A glutamate on an exposed helix is the most distinctive feature of this site: it is a negative charge set among largely nonpolar neighbors, so a binder has to answer the charge and cover the greasy surface around it. The target is a type II toxin-antitoxin system toxin of the RelE/ParE family from Actinomycetota, possibly a single domain of the full protein. The binder is a 63-residue minibinder that lays two helices across the site. Structures and outcomes alike are computed, not measured: a model generates each interface, and the effect on binding is predicted by scoring it.

Target sequence: MVEIESWIVEYYEGRDTFSSFESWMDSLSDVKFAALSAAIELVLVPNGLKLIGTPWLKHVEKGIFEFRIKYSAADIKAMYANLEINSPMPPAKILIRLFIHFHGSKIILLLNGYDKARNDKPKRQQMEIKLARLRLQRWRAGNKF
Starting binder sequence: SEEERREYNRRFIATLKELLAQFYAAPAAGGDGRAERRRVNEQIKALFSDKREYEREVRAAEQ

Backbone model:
Amino acid sequence: MVEIESWIVEYYEGRDTFSSFESWMDSLSDVKFAALSAAIELVLVPNGLKLIGTPWLKHVEKGIFEFRIKYSAADIKAMYANLEINSPMPPAKILIRLFIHFHGSKIILLLNGYDKARNDKPKRQQMEIKLARLRLQRWRAGNKF
Amino acid sequence: SEEERREYNRRFIATLKELLAQFYAAPAAGGDGRAERRRVNEQIKALFSDKREYEREVRAAEQ
Repeated sequence: MVEIESWIVEYYEGRDTFSSFESWMDSLSDVKFAALSAAIELVLVPNGLKLIGTPWLKHVEKGIFEFRIKYSAADIKAMYANLEINSPMPPAKILIRLFIHFHGSKIILLLNGYDKARNDKPKRQQMEIKLARLRLQRWRAGNKF
Repeated sequence: SEEERREYNRRFIATLKELLAQFYAAPAAGGDGRAERRRVNEQIKALFSDKREYEREVRAAEQ
């Protein structure tokens, strides 16, 4: 019997000098927010660690993965939502990266994200990785499990 | 129960798929569709908020 994985999504909510994950999501354009929503709930949650070895998920360092959203809205709908697509919208330029942690085979913790289409400097990605590392450390320190 | 959680998730995904279909159909409605896309995204945000609340309740009940 094959069971579909059912991961619980949790946002990092600790205070620091950077935007919370939720605030960052809310700052995205409507097209990017829709793509992010589709990617999280139709790709990441159902598949989890099974995405290792695919273009969706890259190991960054111990405990941290990069979830990579590079698909237009049409591609996501065609691949995963099984929706008929008849959209006059122009092609979307989506290059979104989320840094995430898988905890206890049950929780996907969303640490931080950034929109590489707006800022693709290598130094920015390294800064976001450092932020993910710090947030994971803090989340673990506050986690009584 | 695990079955109740699976049923919730099935309904959640069905609703999300419907909202995404509405999102991508908005420009075909004879305008640029921006206001309708924003309205649909607010519904998606509400759906996510409801799911986070549900998951918190489930975890609390399992303690």

The glutamate is the target's E41. In the starting model, binder residues F12 and L16 on the first helix and F48 on the second lie against it, while binder K51 forms a salt bridge with it. Further along, binder L20 and F23 cover the target's V31, A34 and A38, and binder N41, I44 and K45 meet the target's F33. At the other end, the second helix runs past a target strand containing I8, V9, E10 and Y11. Each trial below is compared with the parent sequence, meaning the best design so far. Where the model cannot place a new side chain confidently, its contacts are unknown, and any explanation rests on what the old residue did.

In trial 1, incorporating Y24F is predicted to reduce affinity, and the parent sequence stands. Y24 sits near the end of the binder's first helix, where its backbone hydrogen-bonds to the target's S87. The substitution removes only the side chain's hydroxyl, and F24 is not placed with confidence. Because the listed bond belongs to the backbone, the contacts do not explain the loss.

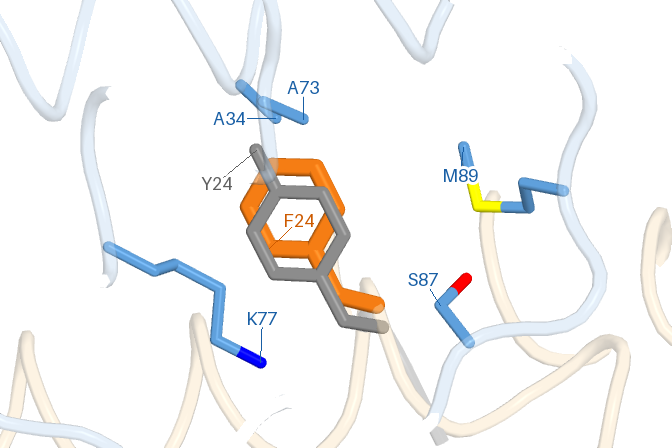
Close-up of Y24F laid onto the earlier design's pose, with the old side chain in gray, the new one in orange and target residues including A34, S87 and M89 in blue. The close-ups each come from a single predicted structure, whose polar contacts are dashed; the discussion ignores those that don't recur across predictions.

In trial 2, K51N is predicted to weaken binding to the target severely, so it is not kept. K51 lies midway along the second helix and pairs its positive charge with the target's E41. Asparagine is neutral, and the model finds no reliable position for it. The likely reason is that a negative charge at the center of the site is left without its partner.

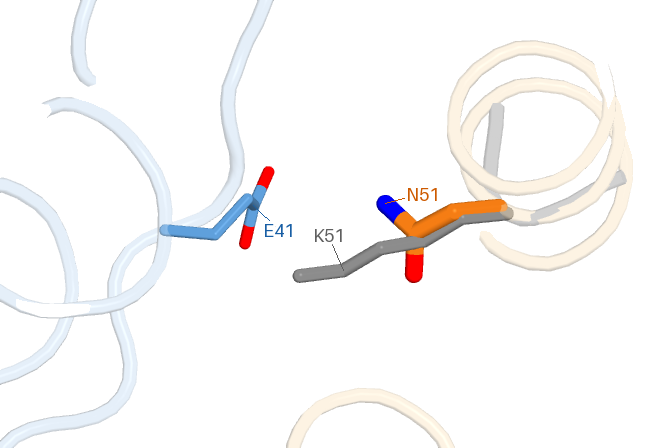
Close-up of K51N laid onto the earlier design's pose, with the target's E41 shown.

When it comes to F12N and R52L together, trial 3, binding to the target is expected to get worse, and the parent sequence is unchanged. On the first helix, F12 rests against the target's E41. On the second, R52 hydrogen-bonds to and lies along the target's Y11, and also forms a salt bridge with the target's E22. Neither replacement is placed confidently. Leucine cannot keep the charge pairing and asparagine gives up an aromatic surface, so either may contribute; the pair does not say which.

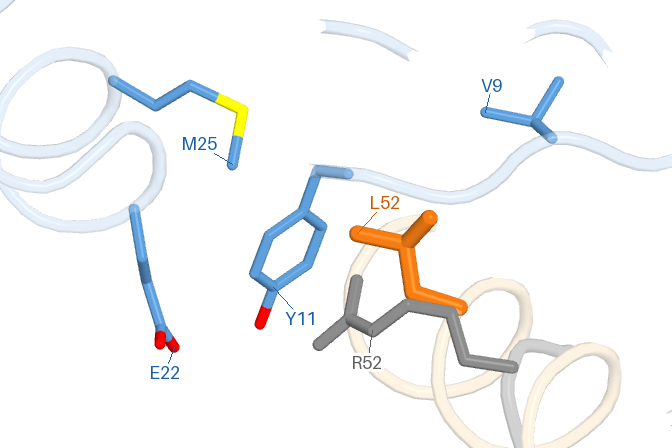
Close-up of R52L, with the target's V9, Y11, E22 and M25 shown.

With P27Y and N41S, trial 4, binding is predicted to weaken, and neither substitution is carried forward. P27, at the end of the first helix, touches the target's M89. N41, early in the second helix, contacts the target's F33 and hydrogen-bonds through its side chain to the backbone of the target's D30. The new tyrosine and serine both lack a dependable placement. Serine is smaller than asparagine and probably covers F33 less well, but the trial cannot separate the two changes.

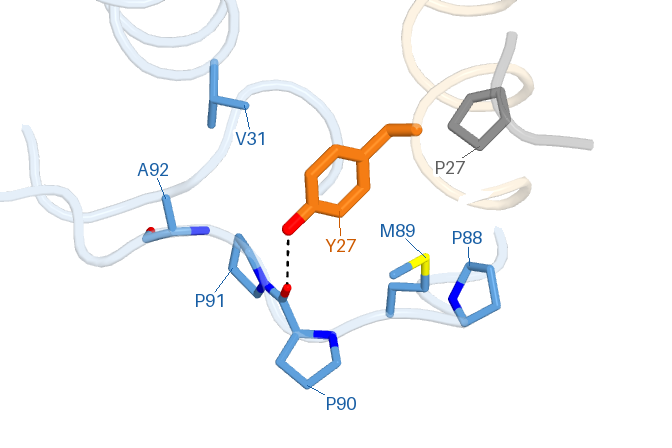
Close-up of P27Y, with target residues including V31, M89 and P90 shown.

In trial 5, incorporating A28G and K51H is predicted to reduce affinity by a wide margin, and the parent sequence stays as it is. A28, near the end of the first helix, only grazes the target's P88, whereas K51 holds the salt bridge with the target's E41. Neither new residue is modeled with confidence. Histidine is a less dependable positive charge than lysine, which may matter beside E41, though glycine's share remains unknown.

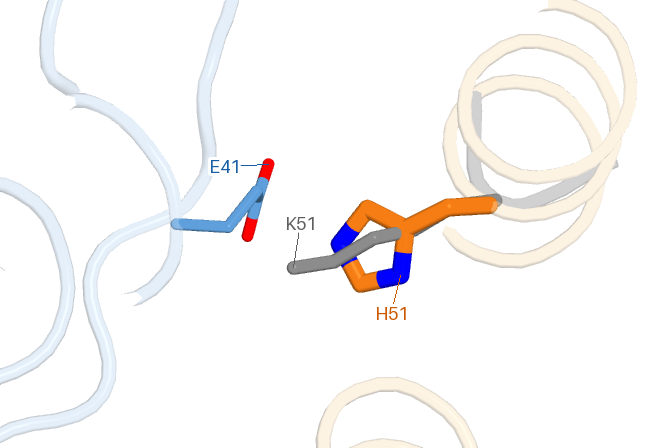
Close-up of K51H laid onto the earlier design's pose, with the target's E41 shown.

In trial 6, P27Y and N41I together are predicted to strengthen binding to the target, and both are carried forward. Y27 now reaches the target's V31 as well as M89, and its side chain hydrogen-bonds to the backbone of P90. I41 gives up the old hydrogen bond to D30 but lies against the target's D30, F33 and A34. Trial 4 had the same tyrosine with serine at 41, so the contrast points to isoleucine, whose nonpolar bulk probably suits F33 and A34 better.

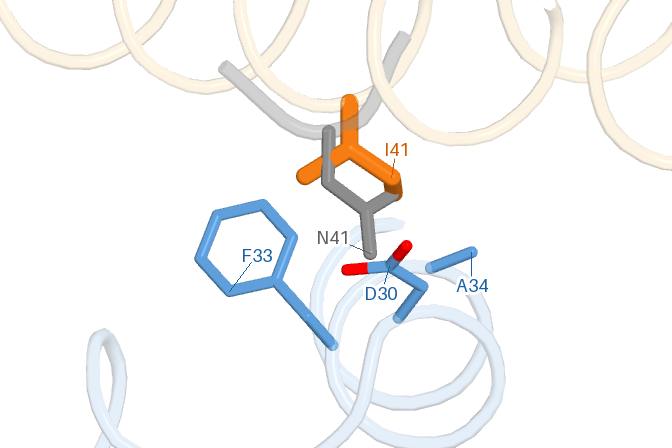
Close-up of N41I, with the target's D30, F33 and A34 shown.

When it comes to L20M and E55V, trial 7, binding to the target is predicted to get much worse, and the parent sequence keeps L20 and E55. On the first helix, L20 covers the target's A34 and A38; M20 retains only A34. On the second, V55 still touches the target's I8, as E55 did. Elsewhere, binder K17 loses the target's L42 and binder Y24 loses M79. These losses look modest for so large a drop, so the contacts explain it only in part.

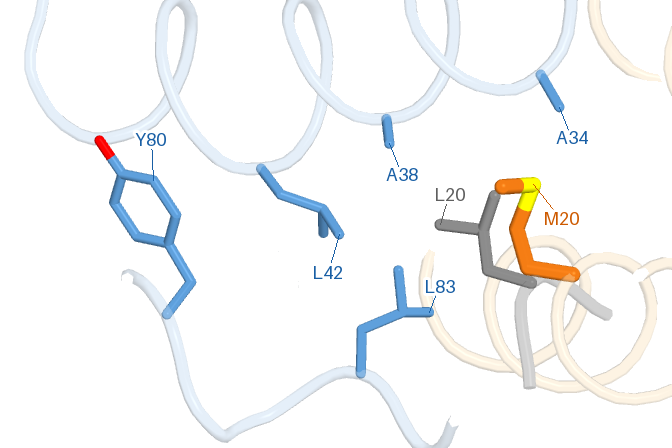
Close-up of L20M, with target residues including A34, A38 and Y80 shown.

With L16I and R52E, trial 8, binding is predicted to weaken greatly, and neither is kept. L16 leans on the target's E41 from the first helix, while R52, in the current parent sequence, lies over the target's V9 and Y11. Both replacements are too uncertain to read. R52E swaps a positive charge for a negative one in a neighborhood that includes the target's E10, E13 and E22, so repulsion is a plausible cause, though L16I may also play a part.

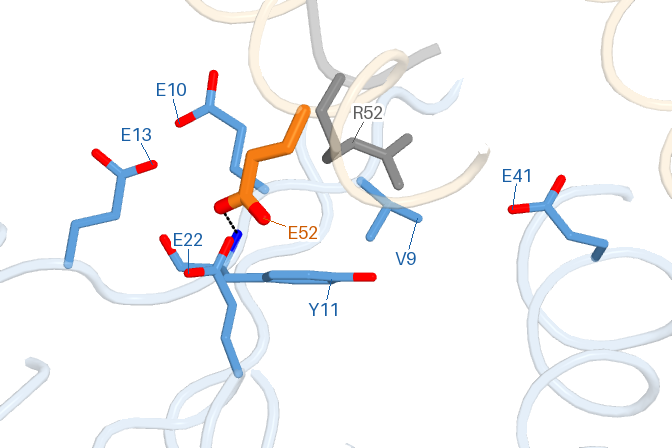
Close-up of R52E, with target residues including Y11, E13 and E22 shown.

In trial 9, incorporating A21G and R56V is predicted to reduce affinity sharply, and the parent sequence is retained. A21, on the first helix, makes only light contact with the target's Y80. R56, on the second, forms a salt bridge with the target's E13. The model commits to no position for either new residue. Valine has no charge to offer E13, which probably hurts, but the effect of glycine is not isolated.

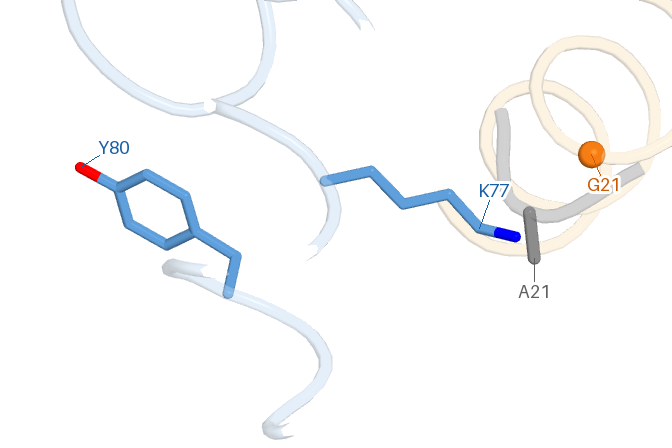
Close-up of A21G, with the target's K77 and Y80 shown.

In trial 10, R56K and E62D are predicted to leave binding to the target about unchanged, so the parent sequence stays in place. K56 keeps the salt bridge with the target's E13. Near the end of the same helix, D62 keeps the one that E62 makes with the target's K106. Binder Y24 shifts, gaining the target's A74 and losing M79 and Y80. Both substitutions preserve charge, which likely accounts for the even result.

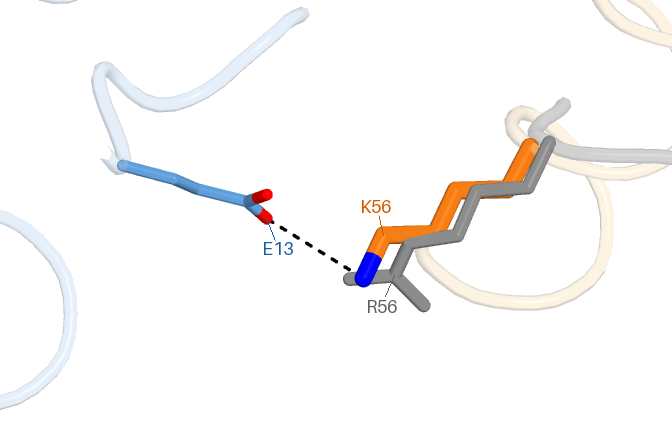
Close-up of R56K, with the target's E13 shown.

When it comes to F12W and Y24K, trial 11, binding to the target is predicted to get far worse, and the parent sequence keeps both aromatics. F12 lies against the target's E41, and Y24 now covers the target's I76, M79 and Y80. Neither tryptophan nor lysine receives a confident placement. Lysine would bring a charge to a mostly nonpolar patch, a likely source of trouble, although the larger ring at 12 could also contribute.

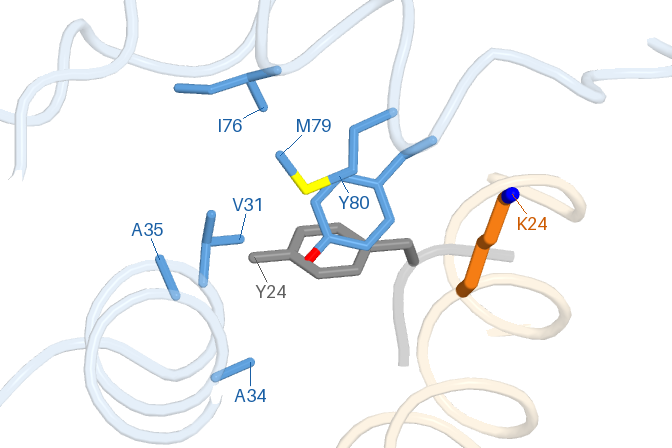
Close-up of Y24K, with target residues including I76, M79 and Y80 shown.

With Y24G and I44A, trial 12, binding is expected to weaken badly, and neither goes forward. G24 loses the target's I76, M79 and Y80 and only brushes S87. On the second helix, A44 retains a faint touch on F33, where I44 has a firmer contact. Binder L20 gains K77 and binder R52 gains E22, while binder E55 loses I8. Both substitutions shrink nonpolar coverage, and the new contacts apparently do not compensate.

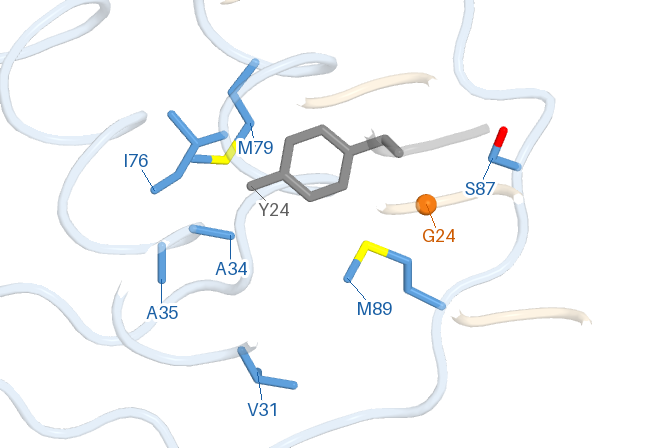
Close-up of Y24G, with target residues including A34, I76 and S87 shown.

In trial 13, incorporating R56N is predicted to reduce affinity strongly, and R56 stays. This time the position is tested alone. Arginine's salt bridge with the target's E13 has no equivalent in neutral asparagine, which the model cannot place reliably. Since lysine at 56 keeps the bridge and holds its ground in trial 10, the positive charge itself appears to be what matters.

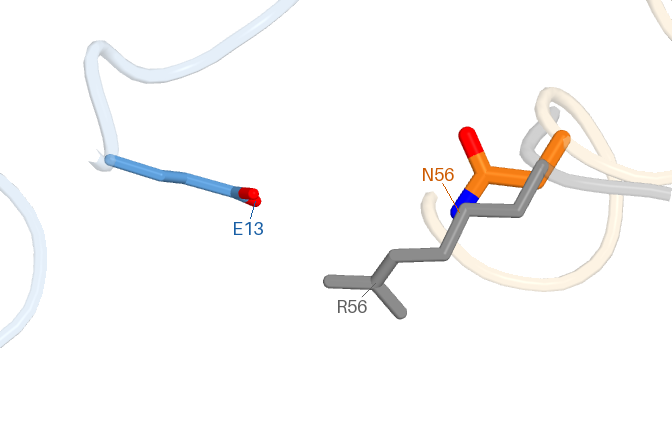
Close-up of R56N, with the target's E13 shown.

In trial 14, A21M and A28L together are predicted to weaken binding to the target, so the parent sequence keeps both alanines. M21 gains contact with the target's K77. L28 exchanges light touches on L83 and M89 for one on P88. Around them, binder Y24 gives up M79 and Y80 for A74, and binder E55 loses I8. The bulkier side chains may disturb neighbors that already fit, but their effects cannot be told apart.

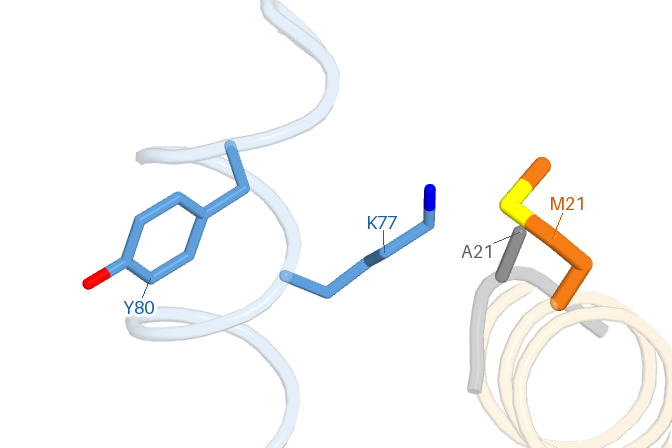
Close-up of A21M, with the target's K77 and Y80 shown.

When it comes to A29R and E57R, trial 15, binding to the target is predicted to get better, and both arginines join the parent sequence. Position 29 follows the first helix's contact face and 57 lies on the second helix; neither has a steady target contact before or after. Elsewhere, binder R37 gains a salt bridge with the target's D30, while binder K17 loses L42 and binder Y24 loses M79. The contacts do not directly explain the gain. Added positive charge near an acidic target may help, but that is only a guess.

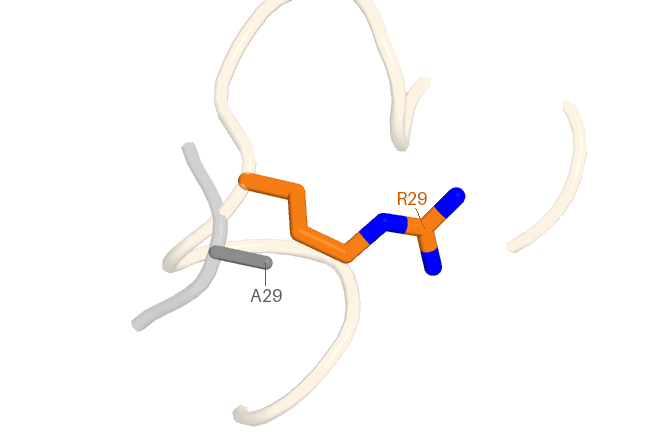
Close-up of A29R, with no target residue close enough to be drawn.

With R59I, trial 16, binding is predicted to hold about steady, and the substitution is not adopted. R59, near the end of the second helix, forms a salt bridge with the target's E10. I59 gives that up and lies against the target's I8 instead, while binder Y24 gains I85. Nonpolar contact seems to make up for the lost charge pairing.

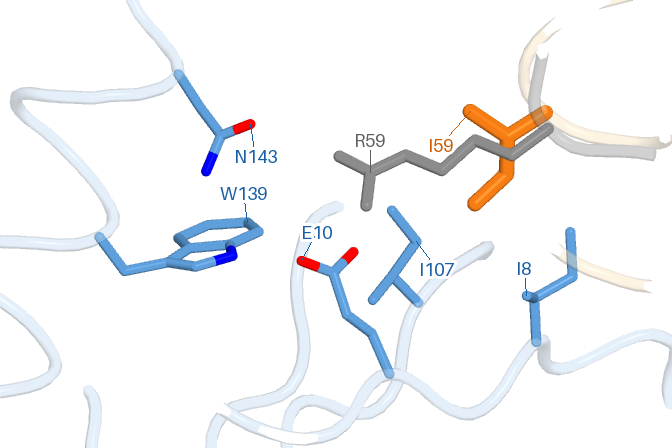
Close-up of R59I, with target residues including I8, E10 and I107 shown.

In trial 17, incorporating R59I and E62M is predicted to boost affinity, and both are carried forward. I59 now contacts the target's I8 and E10, and M62 lies against K106, where E62 has no steady contact in this parent sequence. Binder Y24 gains M89 and binder E55 gains V9; binder I41 loses F33, and binder E2 sits close to the target's like-charged E5. Because R59I alone is neutral, the added benefit points to M62, whose long nonpolar side chain probably covers surface that glutamate leaves open.

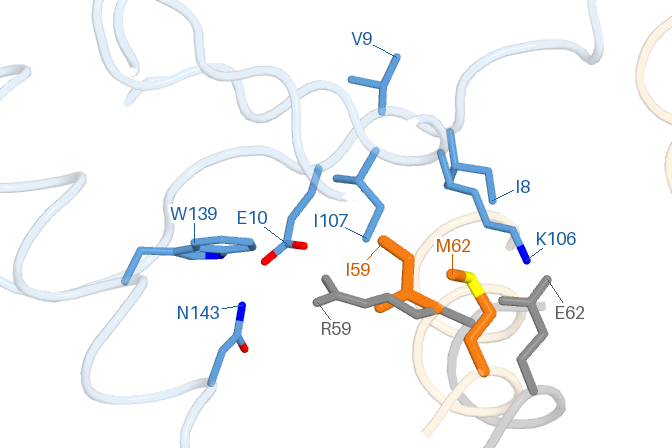
Close-up of R59I and E62M, with target residues including I8, E10 and K106 shown.

In trial 18, Y24F is predicted to strengthen binding to the target, and F24 enters the parent sequence. Y24 touches the target's I76, Y80 and M89; F24 keeps the first two and trades M89 for A34. Binder K45 loses a hydrogen bond to the backbone of D26. Losing a polar hydroxyl plausibly suits this nonpolar patch. The same substitution fares worse in trial 1, so its value seems to depend on the surrounding changes, though which of them matters is unknown.

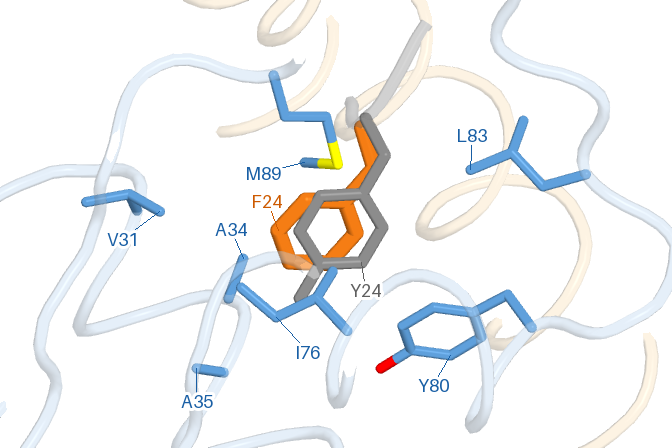
Close-up of Y24F, with target residues including A34, I76 and Y80 shown.

When it comes to R37A and E55N, trial 19, binding to the target is predicted to stay about where it was, and the parent sequence is not replaced. A37 loses the salt bridge with the target's D30, but neighboring binder R38 picks one up. N55 still touches I8 and keeps a side-chain hydrogen bond to the backbone of V9, though it loses its contact with V9 itself. Binder R52 also gains E22. The replacement charge from R38 probably helps to balance the result.

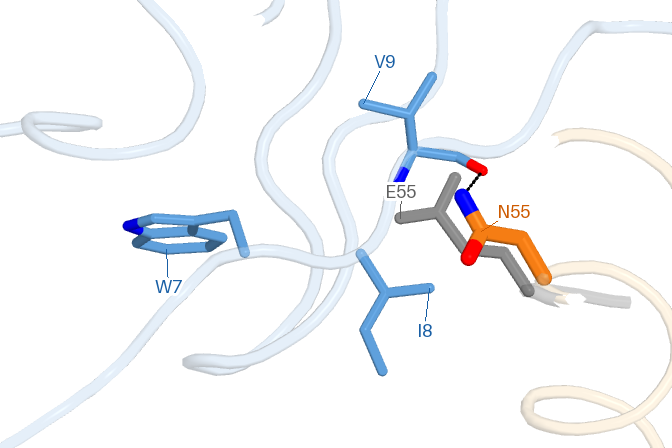
Close-up of E55N, with the target's W7, I8 and V9 shown.

The best design overall is therefore the parent sequence from trial 18, which carries P27Y, N41I, A29R, E57R, R59I, E62M and Y24F. It is predicted to bind far better than the starting design, and its modeled interface is confident.

Final binder sequence: SEEERREYNRRFIATLKELLAQFFAAYARGGDGRAERRRVIEQIKALFSDKREYERRVIAAMQ

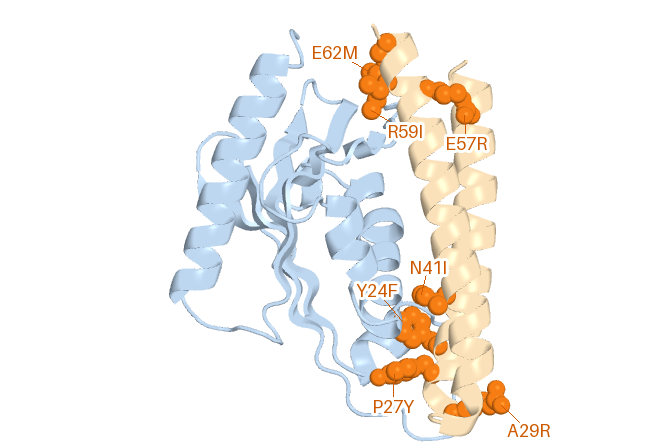
The whole final complex, with the target in pale blue, the binder in pale orange and the side chains that differ from the start shown as orange spheres.

For this target, the predictions favor a binder that joins a nonpolar core to a few well-placed positive charges. The clearest charge requirements are at binder positions 51 and 56. Lysine at 51 answers the target's E41, and neutral asparagine there is costly. At 56, arginine or lysine can pair with E13, while asparagine is again costly. R52 also seems worth keeping positive, although both of its replacements are tested alongside other changes. A salt bridge to D30 looks useful but flexible, since R38 can take it over from R37.

The nonpolar core runs through binder positions 20, 24, 27, 41 and 44, facing the target's V31, F33, A34, I76, Y80 and M89. Isoleucine is favored over serine at 41 when tyrosine is at 27. Position 24 favors an aromatic side chain, with phenylalanine preferred over tyrosine only in the later design; glycine and lysine accompany large predicted losses, each in a pair. Leucine at 20 and isoleucine at 44 look sensible to keep, with the same caution about paired changes. F12 and L16 beside E41 also fare badly when replaced, but never alone. F23 and F48 make broad contacts in the model, yet no trial tests them.

Near the end of the second helix, isoleucine at 59 can stand in for arginine, and methionine at 62 appears to add to it. The arginines at 29 and 57 help as a pair for reasons the contacts do not show. What the predictions advise against is leaving E41 or E13 without a positive partner, placing a negative charge at 52, or trimming the nonpolar core. Enlarging the alanines at 21 and 28 together is also disfavored, a reminder that more bulk is not always better coverage.